Researcher: The target is a thioesterase domain-containing protein from Arhodomonas, possibly just one domain of it: MLTASALQARFNNLIPLSRAMEVLVTRLDEAGLELTAPLYANHNHTGTGFVGSLYSLACLAGWGWLYALTRGAGIEPQLVLADGQIHYHRPCDDELHAVLDVPADLADTVMATLGRRRRARAELTVYLPGAERPAATFSGRFVALP

The starting minibinder is: MKKEIDEKRKRALLEELRETLEDLVAVIQSGDDDEAAKRAFRRFITVLSRLVSSFPDQSEKYSSHLDESLEAYRKFGEDPREAMEFILSLLGKL

This is the structural model for those sequences.
């Protein structure tokens, strides 16, 4: 698995929008990923978190975890988001934060499936915390194509 | 010519890094505003990450500092004093 700094460099170099959002990778391991982005670069007309930035940050979290897992293992599957849904619960009035925690076996399951040269599927839930309760909840179906 | 352009880009990033570090030090030395310190630290990390991503051949040392800084940033909300102690120790290494 890539380190957080290695994934950060890949965001900076490969995804111009993540650079514009000023995304930082603050945790990365086989159990998940955390991303942050500053409000000043990602606010709407009333000064709270732009819903497009929240959705994009959630997508980057799911994609980023699979990217770090597979590239860190020396393989380069095509990674796609087949579908995604987000529920916005309340305005985000602080730093945007995306938290992905995955089932303990998911990394091994994905890698075993790709080792058999079959498409691997991952259904990932990303929480975007607010001050007291989540500002948004994202669910996405990701596919890694060998 | 590419080497000359890369050296100019590297010098510009290093100057920007120095500026963010000076701002961070000033905020820490004021002692009064943890949120300002966190914002200054984020700016420093953002520039450091661009240096690492732009010059990977020269960046093994900076990659280690970036990994540590990202972890310290994650923990800032939980323990600002520990994060600030890490930032000050990092200054001695740069």

Modeller: Every structure and outcome here is a computed prediction, not a laboratory measurement.

Researcher: What happens with p.Leu66Asn/p.Arg74Glu in the binder?

Modeller: This mutant ranks far worse than the starting design. Leu66 originally packs against the target's Ser5, and Arg74 against its Thr26 and Arg27. With a polar group replacing leucine and the charge at 74 reversed, no reliable binding arrangement emerges. Either substitution could be responsible.

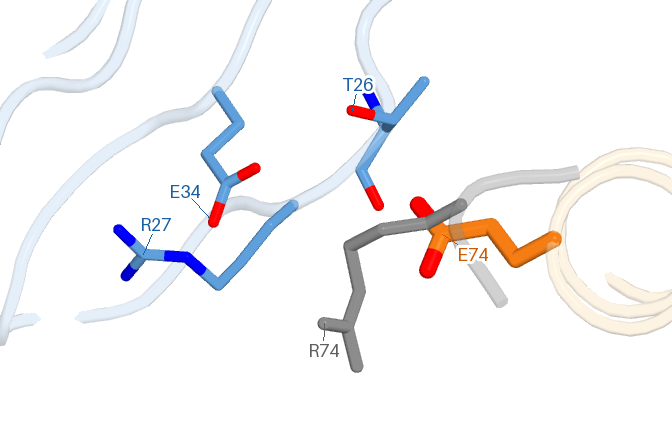
The p.Arg74Glu substitution near Thr26, Arg27 and Glu34, with the old side chain gray, the new one orange and target residues blue. The close-ups each come from a single predicted structure, whose polar contacts are dashed; the discussion ignores those that don't recur across predictions.

Researcher: And p.Ser53Ala?

Modeller: Predicted affinity is essentially unchanged. Like serine, alanine at this site in the binder's second helix sits against the target's Ala9 and Asn12 and hydrogen-bonds through its backbone to Asn13. The hydroxyl appears dispensable. The starting design remains the current lead.

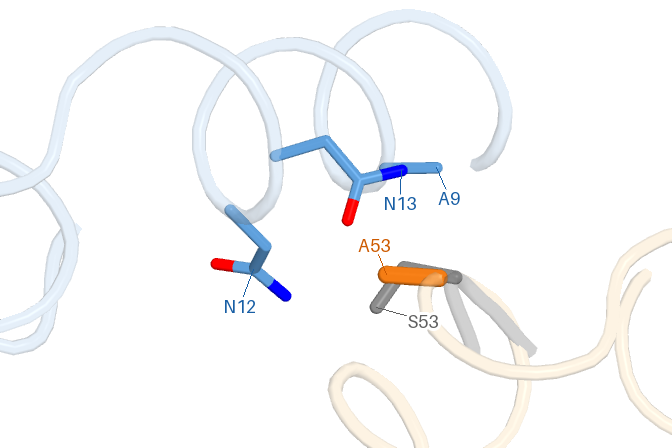
Position 53 in p.Ser53Ala, with the target's Ala9, Asn12 and Asn13.

Researcher: What about p.Arg42Tyr/p.Leu66Ala?

Modeller: It is expected to be a far weaker binder. In the current lead, Arg42 forms a salt bridge with the target's Glu95, hydrogen-bonds to Thr36 and the Glu22 backbone, and lies against Leu24, Thr36, Ala37 and Pro38. The mutant has no dependable modelled pose. Tyrosine cannot supply that salt bridge, but Leu66 shrinks too, so the causes cannot be separated.

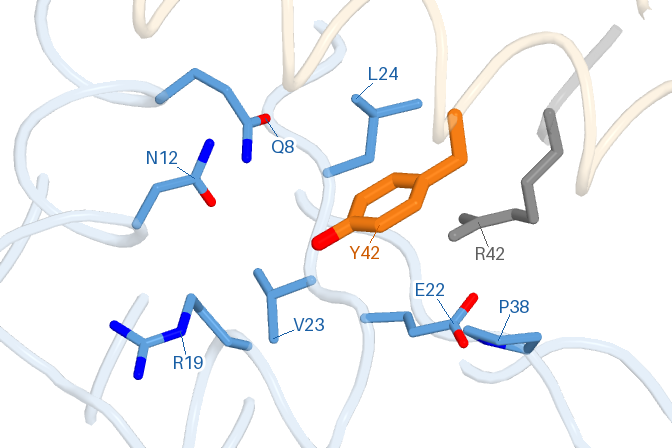
The p.Arg42Tyr substitution among target residues including Glu22, Leu24 and Pro38.

Researcher: How does p.Ser53Thr/p.Glu71Gln fare?

Modeller: It ranks about level with the current lead. Thr53 touches the target's Ala9, Asn12 and Asn13, and has a hydrogen bond to Asn12 in place of the backbone bond to Asn13. Glu71 only grazes the target's Thr26, and glutamine makes no consistent contact. Neither substitution is kept.

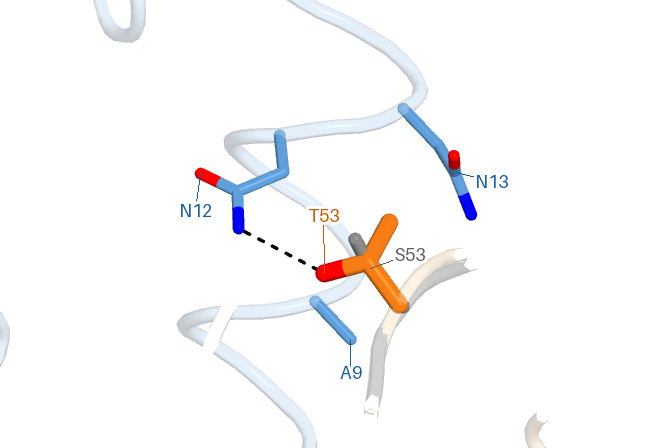
A close view of p.Ser53Thr beside the target's Ala9, Asn12 and Asn13.

Researcher: What does p.Arg74Lys do?

Modeller: Predicted affinity is much lower. Lysine, in the binder's third helix, still rests on the target's Thr26, but where arginine packs against Arg27, it just brings a like charge close. The binder's Tyr73 also loses its packing on the target's Glu95, although Leu70 picks up Ser5. Repulsion without compensating packing may explain the drop.

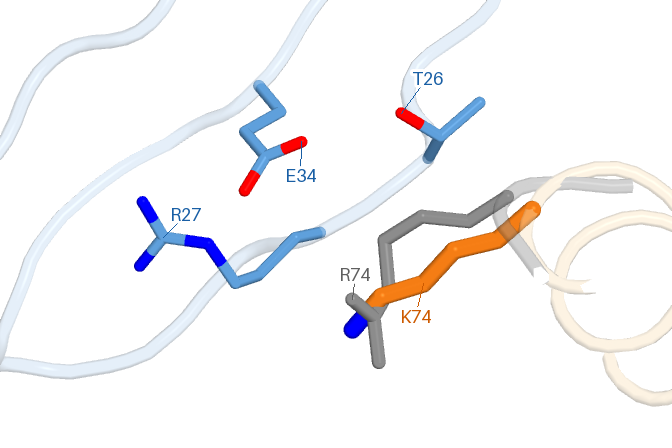
The p.Arg74Lys substitution with the target's Thr26, Arg27 and Glu34.

Researcher: And p.Arg74Gly, at the same position?

Modeller: This mutant ranks better and becomes the current lead. Glycine gives up the packing on the target's Arg27 and scarcely reaches Thr26, while the binder's Leu70 gains contact with Val25. Removing the side chain takes a positive charge away from Arg27 and may let the helix settle against the target's strand. That would fit the lysine result, though the failed pair containing Glu74 leaves the role of charge uncertain.

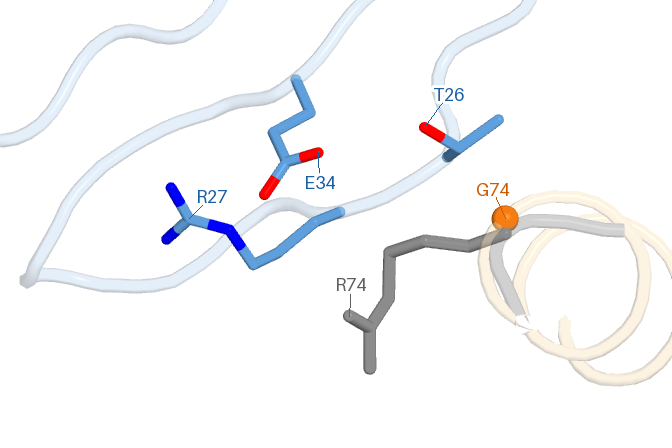
Position 74 in p.Arg74Gly, near the target's Thr26, Arg27 and Glu34.

Researcher: What is the outcome for p.Arg42Lys?

Modeller: A far weaker binder is predicted, and no convincing complex forms in the model. Lysine keeps the positive charge, but arginine's flat guanidinium group can donate hydrogen bonds in several directions, here engaging the target's Glu22 backbone, Thr36 and Glu95. I infer that the site needs this geometry as well as the charge.

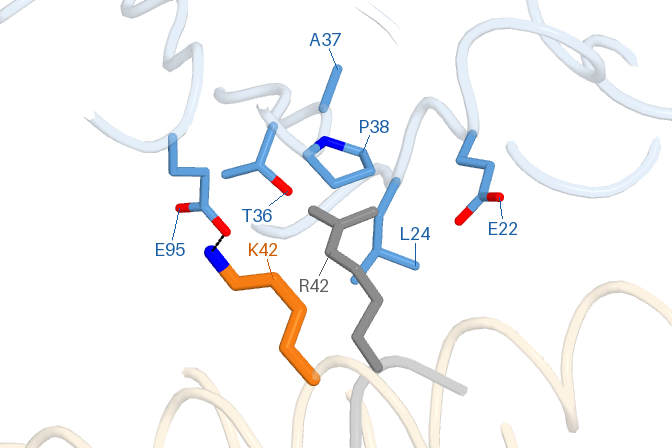
The p.Arg42Lys substitution amid the target's Glu22, Leu24, Thr36, Ala37, Pro38 and Glu95.

Researcher: What about p.Leu13Ala/p.Ile45Val?

Modeller: Predicted affinity is higher, so both substitutions are carried into the current lead. Position 13, in the binder's first helix, has no lasting target contact either way. Val45 packs on the target's Leu24, as isoleucine does. Meanwhile the binder's Arg42 gains a hydrogen bond to the target's Thr36 backbone, and Arg50 packs on Arg19 and bonds to its backbone. The smaller side chains may allow a closer fit, but neither can be credited alone.

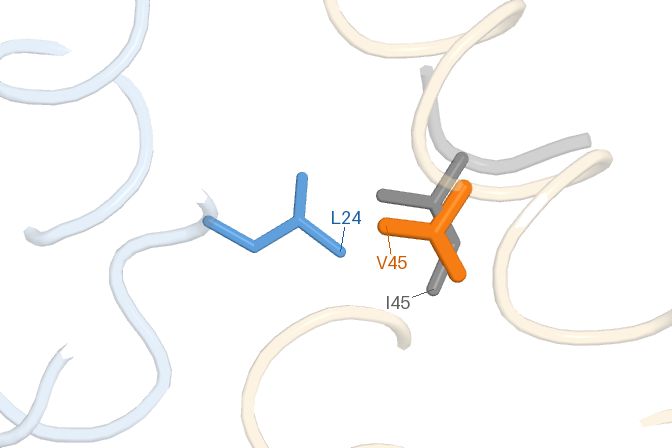
The p.Ile45Val substitution next to the target's Leu24.

Researcher: How does p.Arg50Tyr compare?

Modeller: It ranks worse than the current lead. Tyrosine removes the like-charge pairing with the target's Arg19 and packs against Arg19 and Asn12. However, the hydrogen bond to the Arg19 backbone disappears, as does the contact between the binder's Tyr73 and the target's Leu24. Those losses seem to outweigh any relief from repulsion.

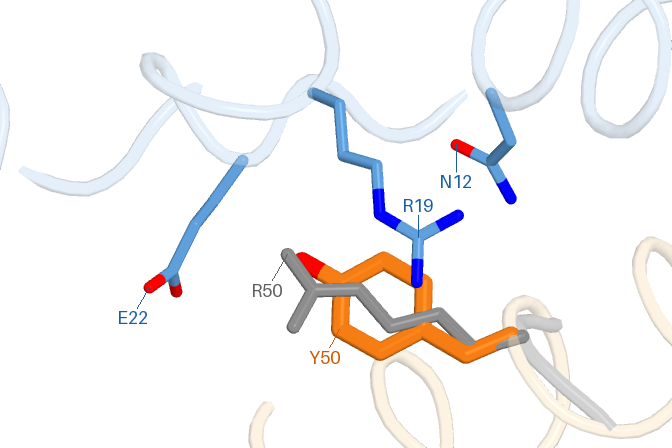
Position 50 in p.Arg50Tyr, with the target's Asn12, Arg19 and Glu22.

Researcher: And p.Leu66Met/p.Leu70Ser?

Modeller: Predicted affinity is far lower. Methionine preserves the contact with the target's Ser5. Ser70 trades leucine's packing on the target's Ala4, Leu24 and Val25 for a hydrogen bond to the Val25 backbone. Losing nonpolar cover over that patch is the likelier cause, although a contribution from methionine cannot be excluded.

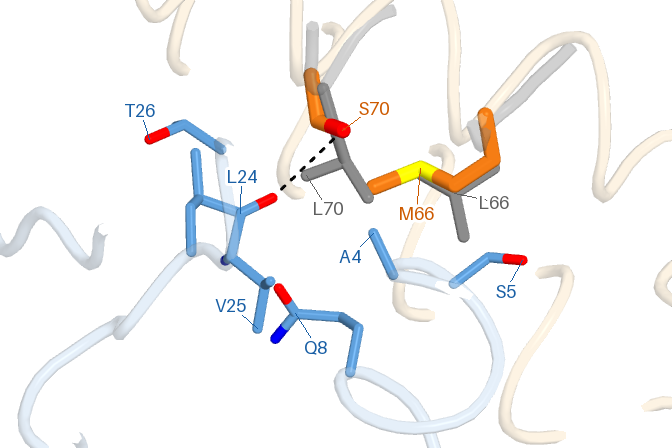
The p.Leu66Met/p.Leu70Ser pair, with target residues including Ala4, Ser5, Leu24 and Val25.

Researcher: What happens with p.Arg42Leu?

Modeller: The mutant ranks far worse and cannot be placed on the target with confidence. Leucine might suit the target's nonpolar Leu24, Ala37 and Pro38, but its side chain offers nothing to Glu95, Thr36 or the Glu22 backbone. Together with lysine, this suggests that neither hydrophobic bulk nor charge is enough.

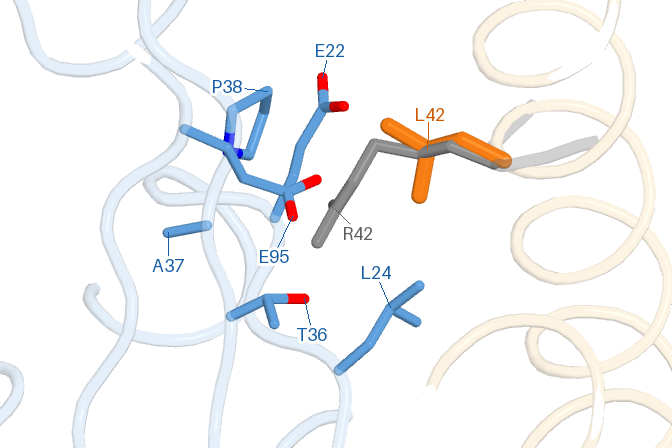
The p.Arg42Leu mutant laid onto the earlier design's pose, with target residues including Glu22, Thr36 and Glu95.

Researcher: What about p.Thr46Val/p.Ser53Ala?

Modeller: There is no real change in predicted affinity. Thr46 only brushes the target's Leu24, whereas valine packs against both Leu24 and Glu22. Ala53 loses the hydrogen bond that serine makes to the target's Asn12 in the current lead. The effects may be small or may cancel, and the pair is not kept.

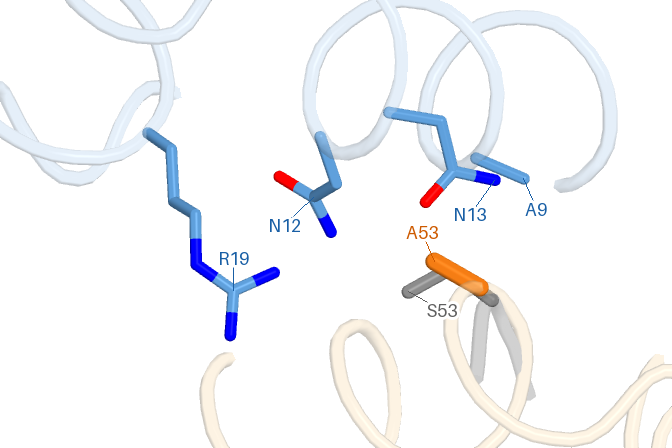
The p.Ser53Ala substitution beside the target's Ala9, Asn12, Asn13 and Arg19.

Researcher: How does p.Arg50Tyr/p.Met84Leu do?

Modeller: We expect a much weaker binder. Tyr50 again packs on the target's Asn12 and Arg19 without the bond to the Arg19 backbone, and the binder's Leu70 adds contact with Ser5. Position 84, in the binder's fourth helix, stays off the interface. The drop is larger than with tyrosine alone, which the contacts do not explain.

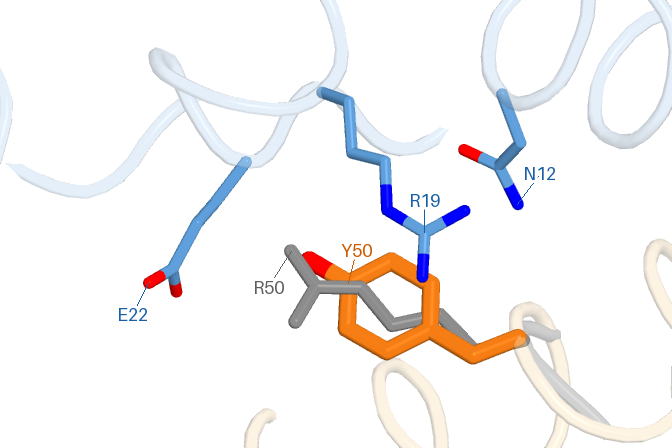
A close view of p.Arg50Tyr with the target's Asn12, Arg19 and Glu22.

Researcher: And p.Ser53Ala alone, on the current lead?

Modeller: It ranks about the same. The hydrogen bond to the target's Asn12 goes, while packing on Ala9 and Asn12 and the backbone bond to Asn13 remain. With the substitution isolated, the lost bond appears to contribute little.

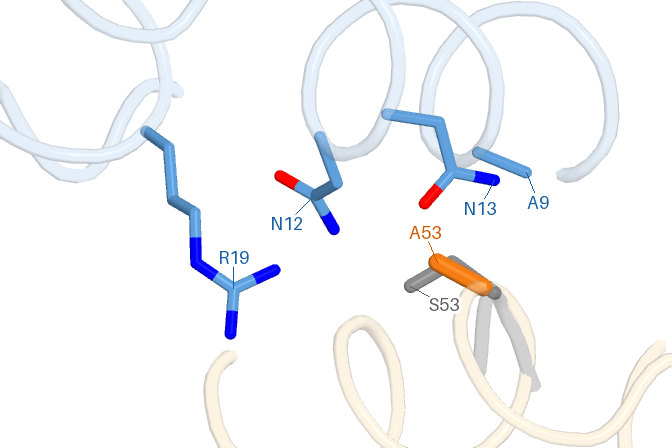
Position 53 in p.Ser53Ala, facing the target's Ala9, Asn12, Asn13 and Arg19.

Researcher: What about p.Gln29Arg/p.Ser53Ala?

Modeller: Predicted affinity holds steady. Neither glutamine nor arginine at position 29, in the binder's first helix, consistently meets the target. Ala53 keeps its contacts with the target's Ala9 and Asn13 but loses both the packing and the bond with Asn12, apparently at little cost. The current lead stands.

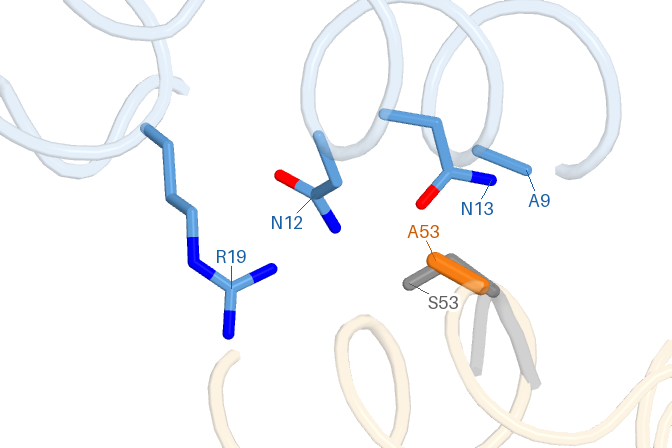
The p.Ser53Ala site with the target's Ala9, Asn12, Asn13 and Arg19.

Researcher: What does p.Ser63Val do?

Modeller: It is expected to bind about as well as the current lead. Serine and valine both just skim the target's Ser5, so this position is probably too peripheral for the swap to matter. The binder's Leu70 gains contact with Ser5 without evident benefit, and the substitution is not kept.

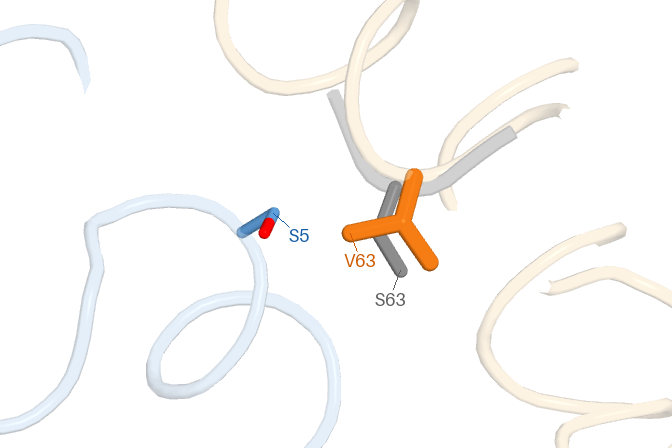
The p.Ser63Val substitution near the target's Ser5.

Researcher: And p.Ser49Gly/p.Asp67Lys?

Modeller: That mutant ranks far worse. Gly49 retains a backbone hydrogen bond to the target's Asn12 but loses serine's side-chain bond to it and the packing on Gln8. Asp67 hydrogen-bonds to the side chain and backbone of the target's Ser5, whereas lysine hardly reaches it. The binder's Ser53 also loses contact with Asn12. Both substitutions loosen the hold on the target's first helix, so either or both may be to blame.

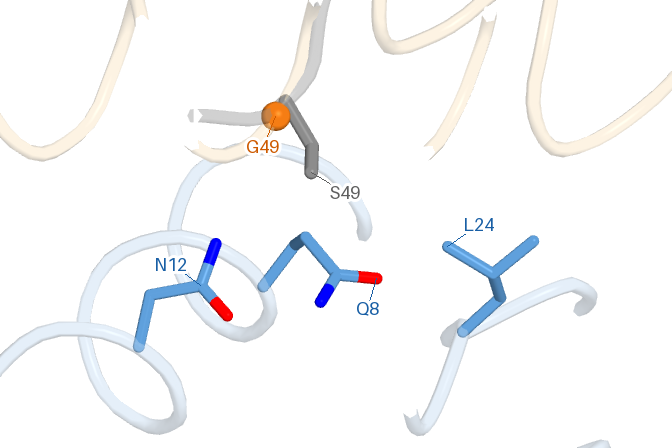
Position 49 in p.Ser49Gly, with the target's Gln8, Asn12 and Leu24.

Researcher: How does p.Asp67Glu fare?

Modeller: Predicted affinity is about the same. Glutamate keeps the hydrogen bonds and packing with the target's Ser5, and also packs on Ala4 and bonds to its backbone. The binder's Leu70 touches Ser5 too. Either carboxylate seems able to accept bonds from exposed backbone amides near the start of this helix, and the longer reach brings no clear gain. Asp67 stays.

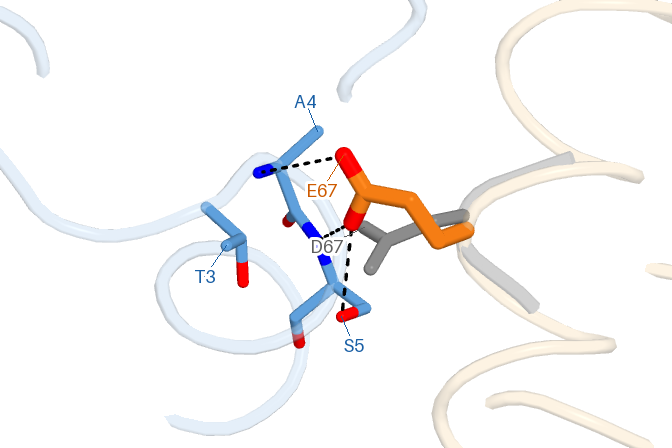
The p.Asp67Glu substitution beside the target's Thr3, Ala4 and Ser5.

Researcher: Which design comes out best overall?

Modeller: The one carrying p.Leu13Ala/p.Ile45Val/p.Arg74Gly, which ranks far better than the start and has a confidently predicted interface.

Its sequence is: MKKEIDEKRKRAALEELRETLEDLVAVIQSGDDDEAAKRAFRRFVTVLSRLVSSFPDQSEKYSSHLDESLEAYGKFGEDPREAMEFILSLLGKL

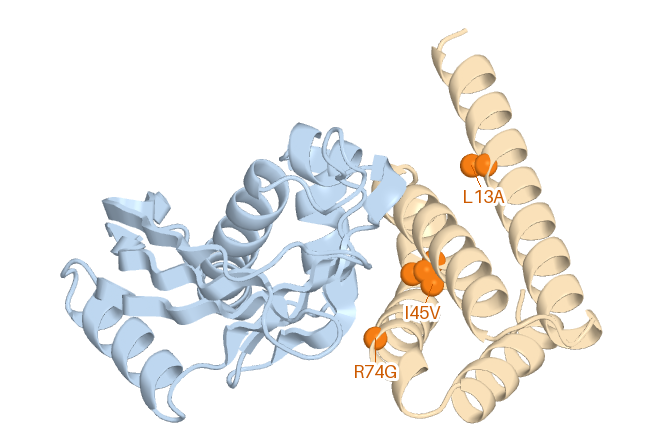
The whole final complex, with the target pale blue, the binder pale orange and side chains that differ from the start as orange spheres.

Researcher: What does this target want from a binder?

Modeller: The predictions favor arginine at binder position 42, linking the target's Glu22, Thr36 and Glu95. Binder residues Lys38 and Tyr73 also engage Glu95, though neither is varied. Arginine is preferred over tyrosine at 50, where it bonds to the target's Arg19 backbone.

Around the target's Leu24, the predictions favor nonpolar side chains: Leu70, and Val45 as introduced with Ala13. Along the target's first helix, they favor keeping Ser49 against Gln8 and Asn12, and Leu66 and an acidic residue at 67 against Ser5. Support for these choices comes largely from paired substitutions. Position 53 accepts serine or alanine, and apparently threonine, while glycine does best of the residues tried at 74.

They argue against replacing Arg42, even with lysine, and against putting lysine at 74 beside the target's Arg27. More tentatively, they discourage a small polar residue at 70 and removing the hydrogen-bonding side chains at 49 and 67 together.